Interviewer: The target is an EfeO-type cupredoxin-like domain-containing protein from the Terrabacteria group.

Target sequence: MTVTEHEWAIQLPSEIPSGAVTFSVKNDGAVEHNFVIQETEQRLDGIQPGQTKTLQATLQPGTYNIVCDIPGHSEAGMKATVTVK

Starting binder: EKRLKLYSDKPSILEYEKGNFIFKAVAAPDKKRKPNKVLVPMGVFDKKTGKLLGAAQFYVDVKEKYMTLKDLVKKFNKYSKNSKYGNYSIEELQ

Folding the sequences together gives this model.
């Protein structure tokens, strides 16, 4: 599953199926970003401009909050909600 | 005169709109890495499309207490030259 990050947004589907998910997170921006699933505390750090990193997760149905938690980034707009069905 | 307040324990946000542009700045503490500083991400957006036109960020000492819009524009123009979005100038936002 493809995720794109840039200043100041995280772009990913609003709904995904439950179970095993591979997040492919590309930093299409100009500064470092990260990818944090707040409810599971799973994360990718140090995603440099132009870099892609992957995170494998197993998600039960529910609502998950995705952020870049570098100071100020989520407040600037780097947050998203994903519904897992 | 709008000011972006700098707090040691919480974020703050400034939004400014003029003509067809929206300017947004956030100041957020970074206690774990830089205990006396806040990181200030900034963006300029096209009002009609919402498209990001330029981005910048920088650290500032929290003891400065605030930044004015003029201060932020000066910093944006300085640091946007090192961004993916090139040499966008905020002079059109005045």
């Amino acid at each position: 599953m493809t995720v794109t990050e840039h200043e100041w947004a995280i772009q990913l589907p609003s709904e995904i199926p439950s179970g095993a998910v591979t997040f492919s997170v590309k930093n299409d921006g100009a500064v470092e970003h990260n990818f944090v699933i707040q409810e599971t505390e799973q994360r990718l750090d140090g995603i440099q401009p132009g870099q892609t990193k992957t995170l494998q997760a197993t998600l039960q149905p529910g609502t998950y909050n995705i952020v870049c938690d570098i100071p100020g980034h989520s407040e600037a707009g780097m947050k998203a909600t994903v519904t897992v069905k | 005169e709008k000011r972006l307040k700098l707090y040691s324990d919480k974020p703050s946000i400034l939004e400014y709109e003029k003509g067809n542009f929206i300017f947004k700045a956030v100041a957020a503490p970074d206690k774990k890495r830089k205990p006396n500083k806040v990181l200030v991400p900034m963006g300029v957006f096209d009002k009609k499309t919402g498209k990001l036109l330029g981005a910048a960020q920088f650290y500032v000492d929290v003891k400065e207490k605030y930044m004015t819009l003029k201060d932020l524009v000066k910093k944006f123009n300085k640091y946007s030259k090192n961004s993916k979005y090139g040499n966008y100038s905020i002079e059109e936002l005045q």

Designer: All structures and binding effects here are computed and would need confirming by experiment.

Interviewer: The first round makes Pro41Ala/Leu69Ile/Lys84Thr in the binder. Strand residue Pro41 rests on target Trp8, Gly72 and His73, loop residue Lys84 forms a salt bridge with target Asp28, and Leu69 has no lasting contact. How does the variant bind?

Designer: Far more weakly, by prediction. The binder shifts, Ala41 reaches only Trp8, and the salt bridge disappears. Alanine may fill too little space, though the swaps aren't separated.

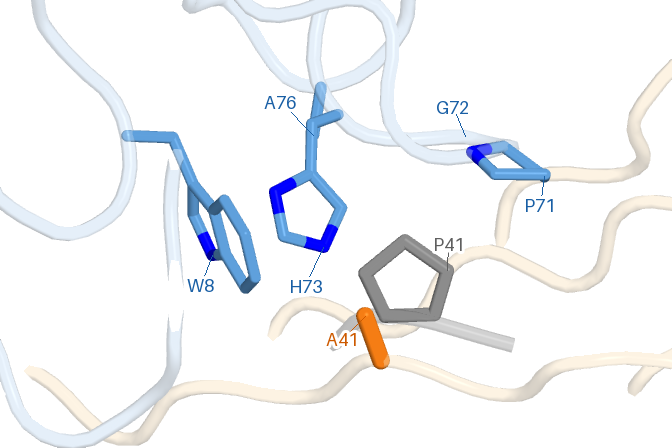
Pro41Ala near target Trp8, Gly72 and His73, with the old side chain gray, the new one orange and target residues blue. Each close-up shows one of several predicted models, with close polar atoms joined by dashes; some don't hold up in repeat predictions, and the text doesn't count them.

Interviewer: What is expected of Ala28Phe/Met42Tyr/Leu52Lys/Ser83Ile? Binder Ala28 meets target Pro71, Met42's backbone hydrogen-bonds to target Trp8, Leu52 lies against target Glu7, and Ser83 grazes target Ala30.

Designer: Probably greatly diminished binding. No reliable bound arrangement emerges, so crowding by the added rings is only a guess.

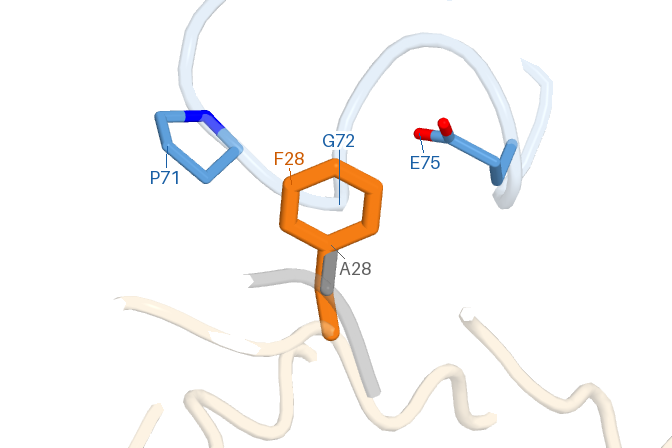
Ala28Phe near target Pro71, Gly72 and Glu75.

Interviewer: Does Ala28Ile/Met42Tyr/Tyr85Met make the binder stickier? The first two positions again face target Pro71 and Trp8, while Tyr85 brushes target His6 and Glu7.

Designer: No, it is predicted to be much less sticky, with its placement uncertain. Both this round and the previous one enlarge Ala28 and include Met42Tyr, so either could be responsible.

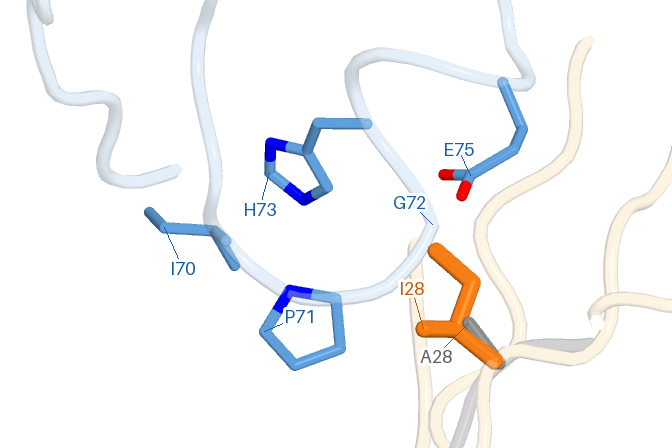
Ala28Ile, overlaid on the parent's pose, near target Pro71 and Gly72.

Interviewer: Is Pro11Asp/Ile13Val/Lys24Leu harmful or helpful? Pro11 sits against target Glu75, Ile13 skims it, and Lys24 hydrogen-bonds to its backbone while touching target Ala76.

Designer: Harmful, in the model. Leu24 keeps Ala76 but its side chain cannot hydrogen-bond, and Val13 loses touch. Asp11 puts a negative charge beside Glu75, which probably adds repulsion.

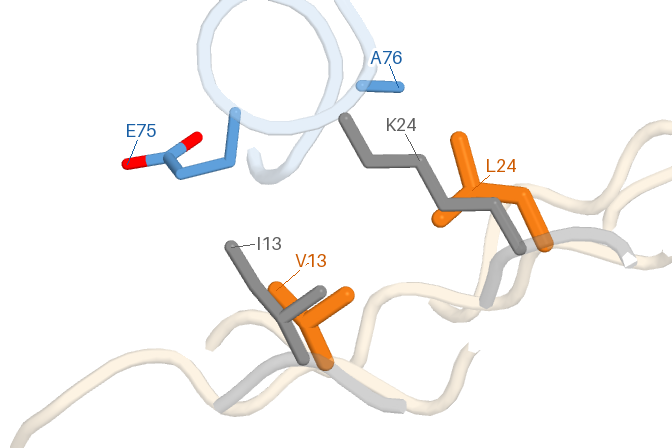
Lys24Leu and Ile13Val near target Glu75 and Ala76.

Interviewer: Does Lys24Ile/Gly43Ser/Ala55Asn/Tyr85Phe reduce affinity? Lys24 bonds to target Glu75, Ala55 nestles against target Glu7 and Trp8, and Gly43 and Tyr85 make glancing contacts nearby.

Designer: Yes, predicted affinity falls sharply, and the binder finds no convincing position. Isoleucine cannot supply lysine's hydrogen bond, and the small residues by Trp8 may have little room to grow.

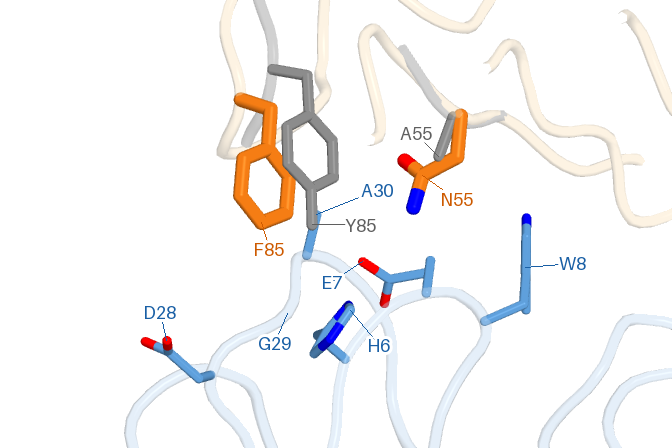
Tyr85Phe and Ala55Asn, overlaid on the parent's pose, near target His6, Glu7 and Trp8.

Interviewer: How does Ile13His/Pro41Thr/Met42Phe/Lys84Thr compare with the parent sequence? It replaces the residue skimming target Glu75, two strand residues at target Trp8, and the partner of target Asp28.

Designer: It is predicted to bind about as well, so the parent stays. The binder shifts and positions 13, 42 and 84 lose contact, but Thr41 meets target Trp8 and Val31 and hydrogen-bonds to target His73, perhaps compensating. Lys84Thr evidently needn't be ruinous.

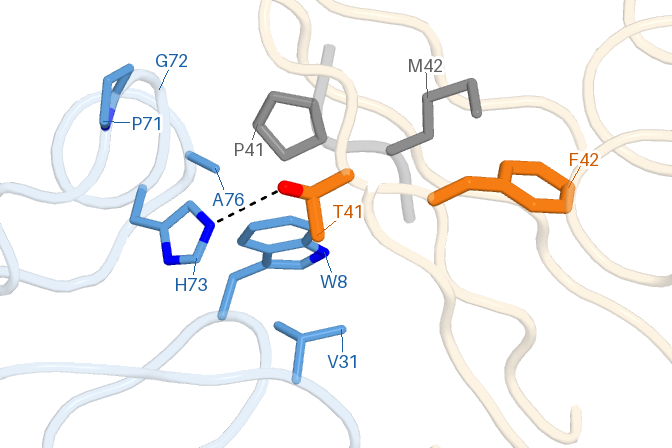
Pro41Thr and Met42Phe near target Trp8, Val31 and His73.

Interviewer: What is expected of Pro41Ile/Lys84Val/Tyr85His? These positions cover target Trp8, Gly72 and His73, pair with target Asp28, and brush target His6, respectively.

Designer: Probably much weaker binding. Ile41 keeps Trp8 and His73 but loses Gly72, and neither new loop residue holds the target. Isoleucine branches like threonine but lacks the hydroxyl that might offset such losses.

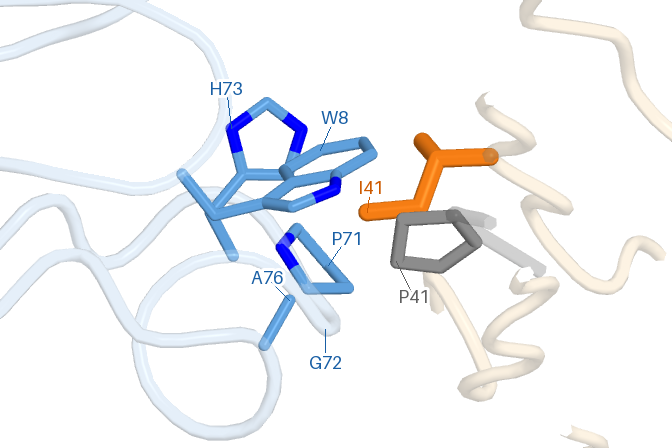
Pro41Ile near target Trp8, Gly72 and His73.

Interviewer: Does Ala28Thr/Pro41Leu/Lys84His make it stickier? The old residues contact target Pro71, the patch around target Trp8, and target Asp28.

Designer: No, less sticky by prediction. Thr28 gains a hydrogen bond to target Gly72's backbone, but Leu41 misses Gly72, and His84 trades the salt bridge for contact with target Pro49. Binder Val26 also leaves target Glu75. The new bond apparently cannot cover the losses.

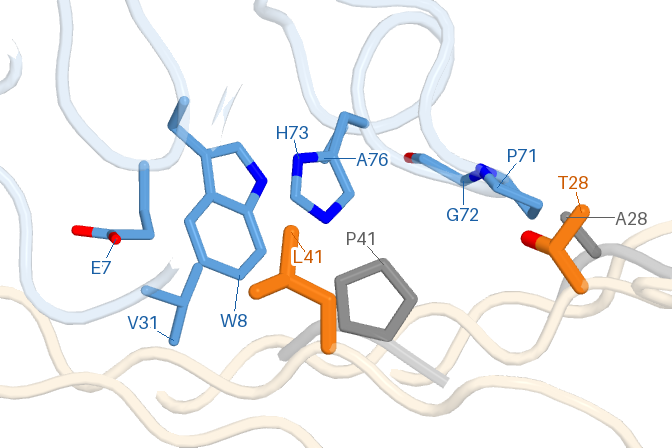
Pro41Leu and Ala28Thr near target Trp8, Pro71, Gly72 and His73.

Interviewer: Is Pro41Leu/Gly43Tyr/Ala55Leu/Tyr85Arg harmful or helpful? The first three lie by target Trp8, and Tyr85 lightly meets target His6 and Glu7.

Designer: Very harmful, the model suggests. Tyr43 hydrogen-bonds to target Pro71 and His73, and Leu41 still meets Trp8, but the binder moves. Leu55 leaves Trp8, and Val26 loses target Glu75 and Ala76. The extra bulk probably displaces the sheet.

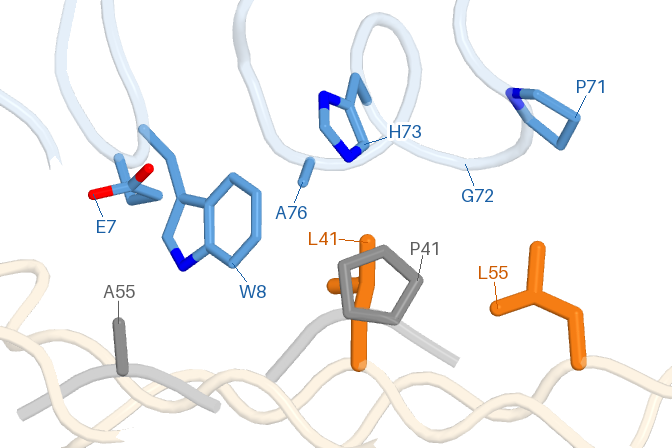
Pro41Leu and Ala55Leu near target Trp8, Pro71 and Gly72.

Interviewer: Does Pro11Ile/Leu52Met/Lys84Glu reduce affinity? These loop residues contact target Glu75, Glu7 and Asp28, respectively.

Designer: No, computed affinity seems steady, and the parent stays. Ile11 keeps Glu75 and Glu84 makes no lasting contact, while Met52 and binder Gln57 pick up target Trp8. That packing may balance the lost salt bridge.

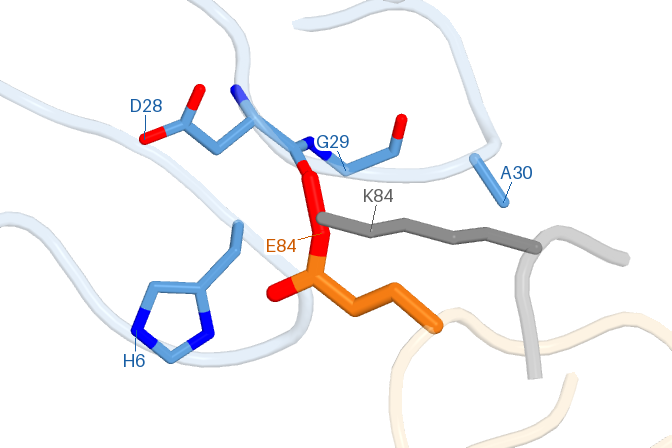
Lys84Glu near target Asp28, Gly29 and Ala30.

Interviewer: How does Phe45Tyr/Leu52Glu/Val73Ser bind by comparison? Phe45 grazes target Trp8, Leu52 leans on target Glu7, and helix residue Val73 has no steady contact.

Designer: More tightly, by prediction, and it becomes the parent sequence. Glu52 hydrogen-bonds to target His6, while Tyr45 touches Trp8 and Ala76 only lightly. Elsewhere, binder Arg33 pairs with target Glu32 and Gln57 gains Trp8, though some packing on target Pro71, His73 and Ala76 goes. A carboxylate suits histidine, but Glu52's share isn't isolated.

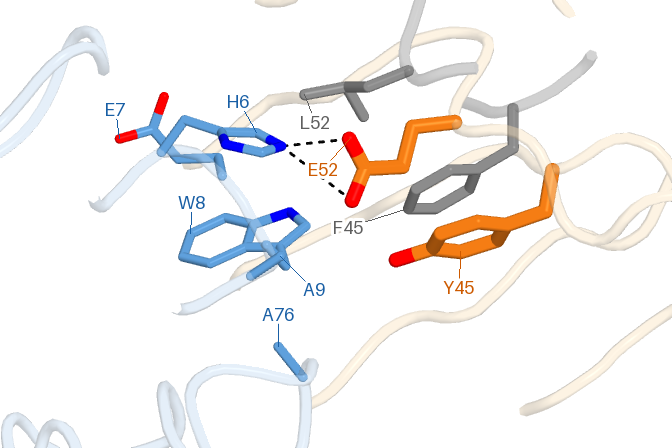
Leu52Glu and Phe45Tyr near target His6, Trp8 and Ala76.

Interviewer: What is expected of Glu52His/Ala56Tyr/Gln57Phe? Glu52 bonds to target His6, Ala56 skims target Trp8, and Gln57 lies on Trp8 while hydrogen-bonding to target His73.

Designer: Probably diminished binding. His52 keeps the His6 bond and adds one to target Glu7's backbone, but Phe57 moves to target Ala30 and Val31. The binder shifts, releasing target Glu75. Losing glutamine's polar link to His73 may contribute.

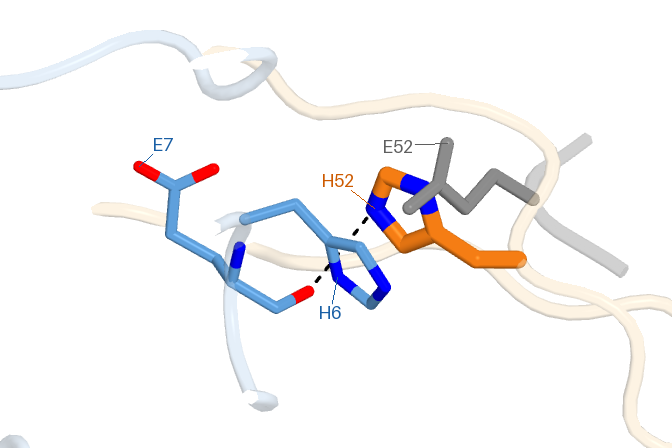
Glu52His near target His6 and Glu7, with the old binder overlaid on the new pose.

Interviewer: Does Ala28Ser/Asp30Asn/Met42Glu/Gln57Phe make it stickier? Binder Ala28 and Asp30 touch target Pro71, while Met42 and Gln57 bond to target Trp8 and His73, respectively.

Designer: No, far less sticky in the prediction, with no dependable arrangement to inspect. Phenylalanine again cannot make glutamine's hydrogen bond, but the cause remains unresolved.

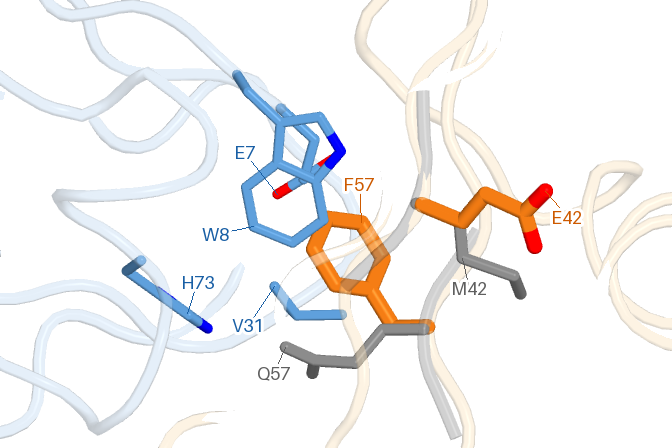
Gln57Phe and Met42Glu, overlaid on the parent's pose, near target Trp8 and His73.

Interviewer: Is Pro11Tyr/Val26Ala/Glu52Arg/Gln57Tyr harmful or helpful? Pro11 and Val26 meet the target helix at Glu75, while Glu52 and Gln57 bond to target His6 and His73.

Designer: Predicted to be very harmful, and the model cannot place the binder with confidence. Trimming Val26 while replacing those polar partners plausibly weakens several footholds together.

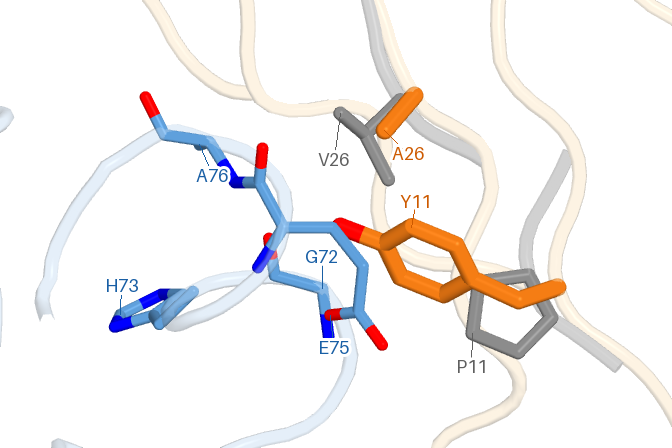
Pro11Tyr and Val26Ala, overlaid on the parent's pose, near target Gly72, Glu75 and Ala76.

Interviewer: Does Arg3Lys/Ser12Gln/Ile13Tyr reduce affinity? Of these, only Ile13 has a steady contact, now resting on target Glu75.

Designer: No, modelled affinity barely changes, and the parent is kept. Tyr13 merely grazes Glu75, and binder Lys24 and Arg33 lose their bonds to target Glu75 and Glu32. Those links may be dispensable here.

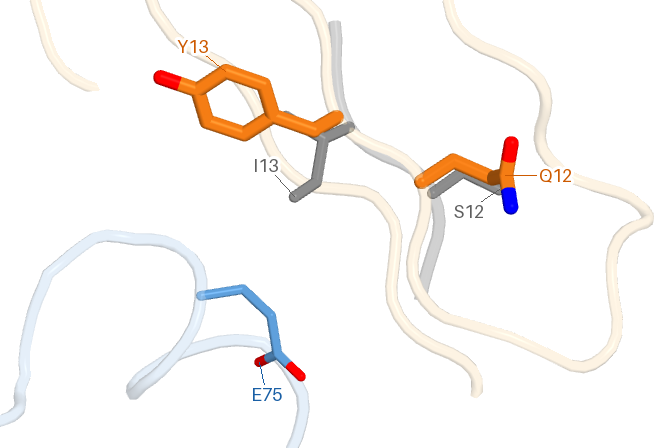
Ile13Tyr and Ser12Gln near target Glu75.

Interviewer: How does Pro41Val/Ala56Trp/Gln57Ala compare? All three adjoin target Trp8, with Pro41 also on target Gly72 and Ala76, and Gln57 bonded to target His73.

Designer: It is predicted to bind far more weakly, without a trustworthy pose. Alanine cannot replace glutamine's bond, and tryptophan may crowd the sheet.

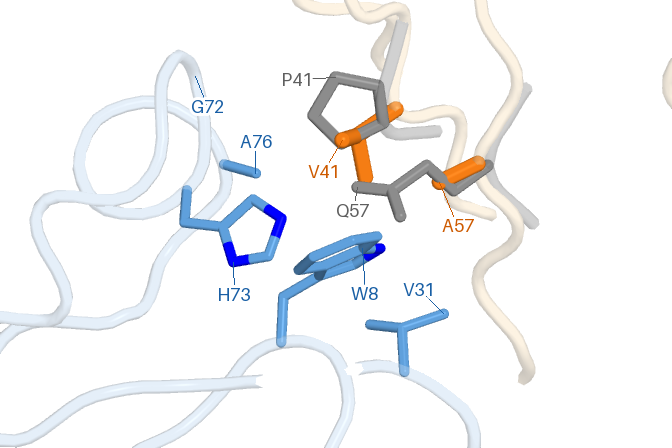
Pro41Val and Gln57Ala, overlaid on the parent's pose, near target Trp8 and His73.

Interviewer: What is expected of Arg3Lys/Phe23Ile/Asn82Lys/Tyr88Lys? Asn82 brushes target Ala30, and the others have no lasting contact.

Designer: Probably improved binding, so these swaps are kept. None of the new residues steadily touches the target, so contacts don't explain the gain. Added positive charge might suit this acidic target, or the fold might benefit.

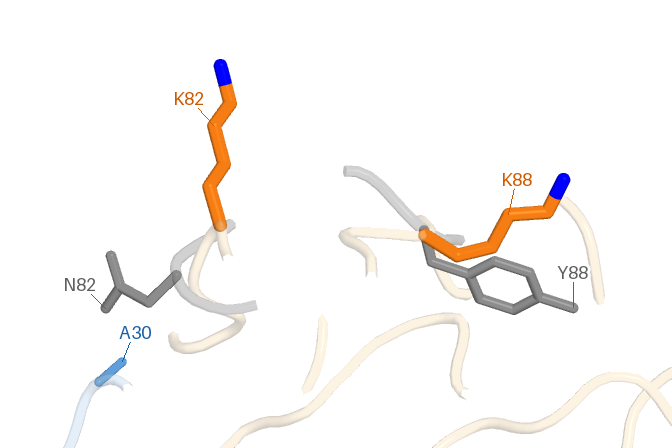
Asn82Lys and Tyr88Lys, shown with target Ala30.

Interviewer: Which design is best overall?

Designer: This last one, predicted to bind far better than the start, with a confidently modelled interface. It carries Phe45Tyr/Leu52Glu/Val73Ser and Arg3Lys/Phe23Ile/Asn82Lys/Tyr88Lys.

Final binder: EKKLKLYSDKPSILEYEKGNFIIKAVAAPDKKRKPNKVLVPMGVYDKKTGKELGAAQFYVDVKEKYMTLKDLSKKFNKYSKKSKYGNKSIEELQ

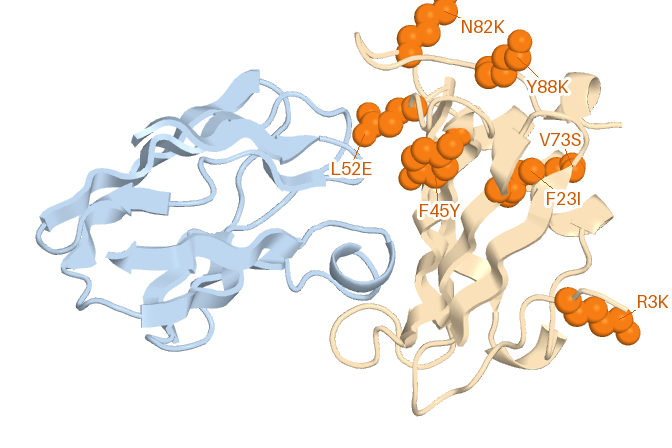
The final complex, with the target pale blue, the binder pale orange and side chains that differ from the start as orange spheres.

Interviewer: What does this target want from a binder?

Designer: The predictions favor compact strand residues: binder Pro41 and Ala55 against target Trp8, Val26 against target Gly72, Glu75 and Ala76, and Ala28 against target Pro71. Threonine at 41 is tolerated in one combination.

Around that packing, they favor polar partners: Gln57 for target His73, Glu52 for target His6, and Lys24 for target Glu75's backbone. Met42 bonds to Trp8 through its own backbone. Lys84 pairs with target Asp28 but sometimes proves replaceable.

They disfavor bulk at binder positions 28, 43, 55 and 56, an acid at 11 beside target Glu75, and replacing Gln57 or Tyr85, which ends up against target His6. Since every round combines swaps, each preference is an inference.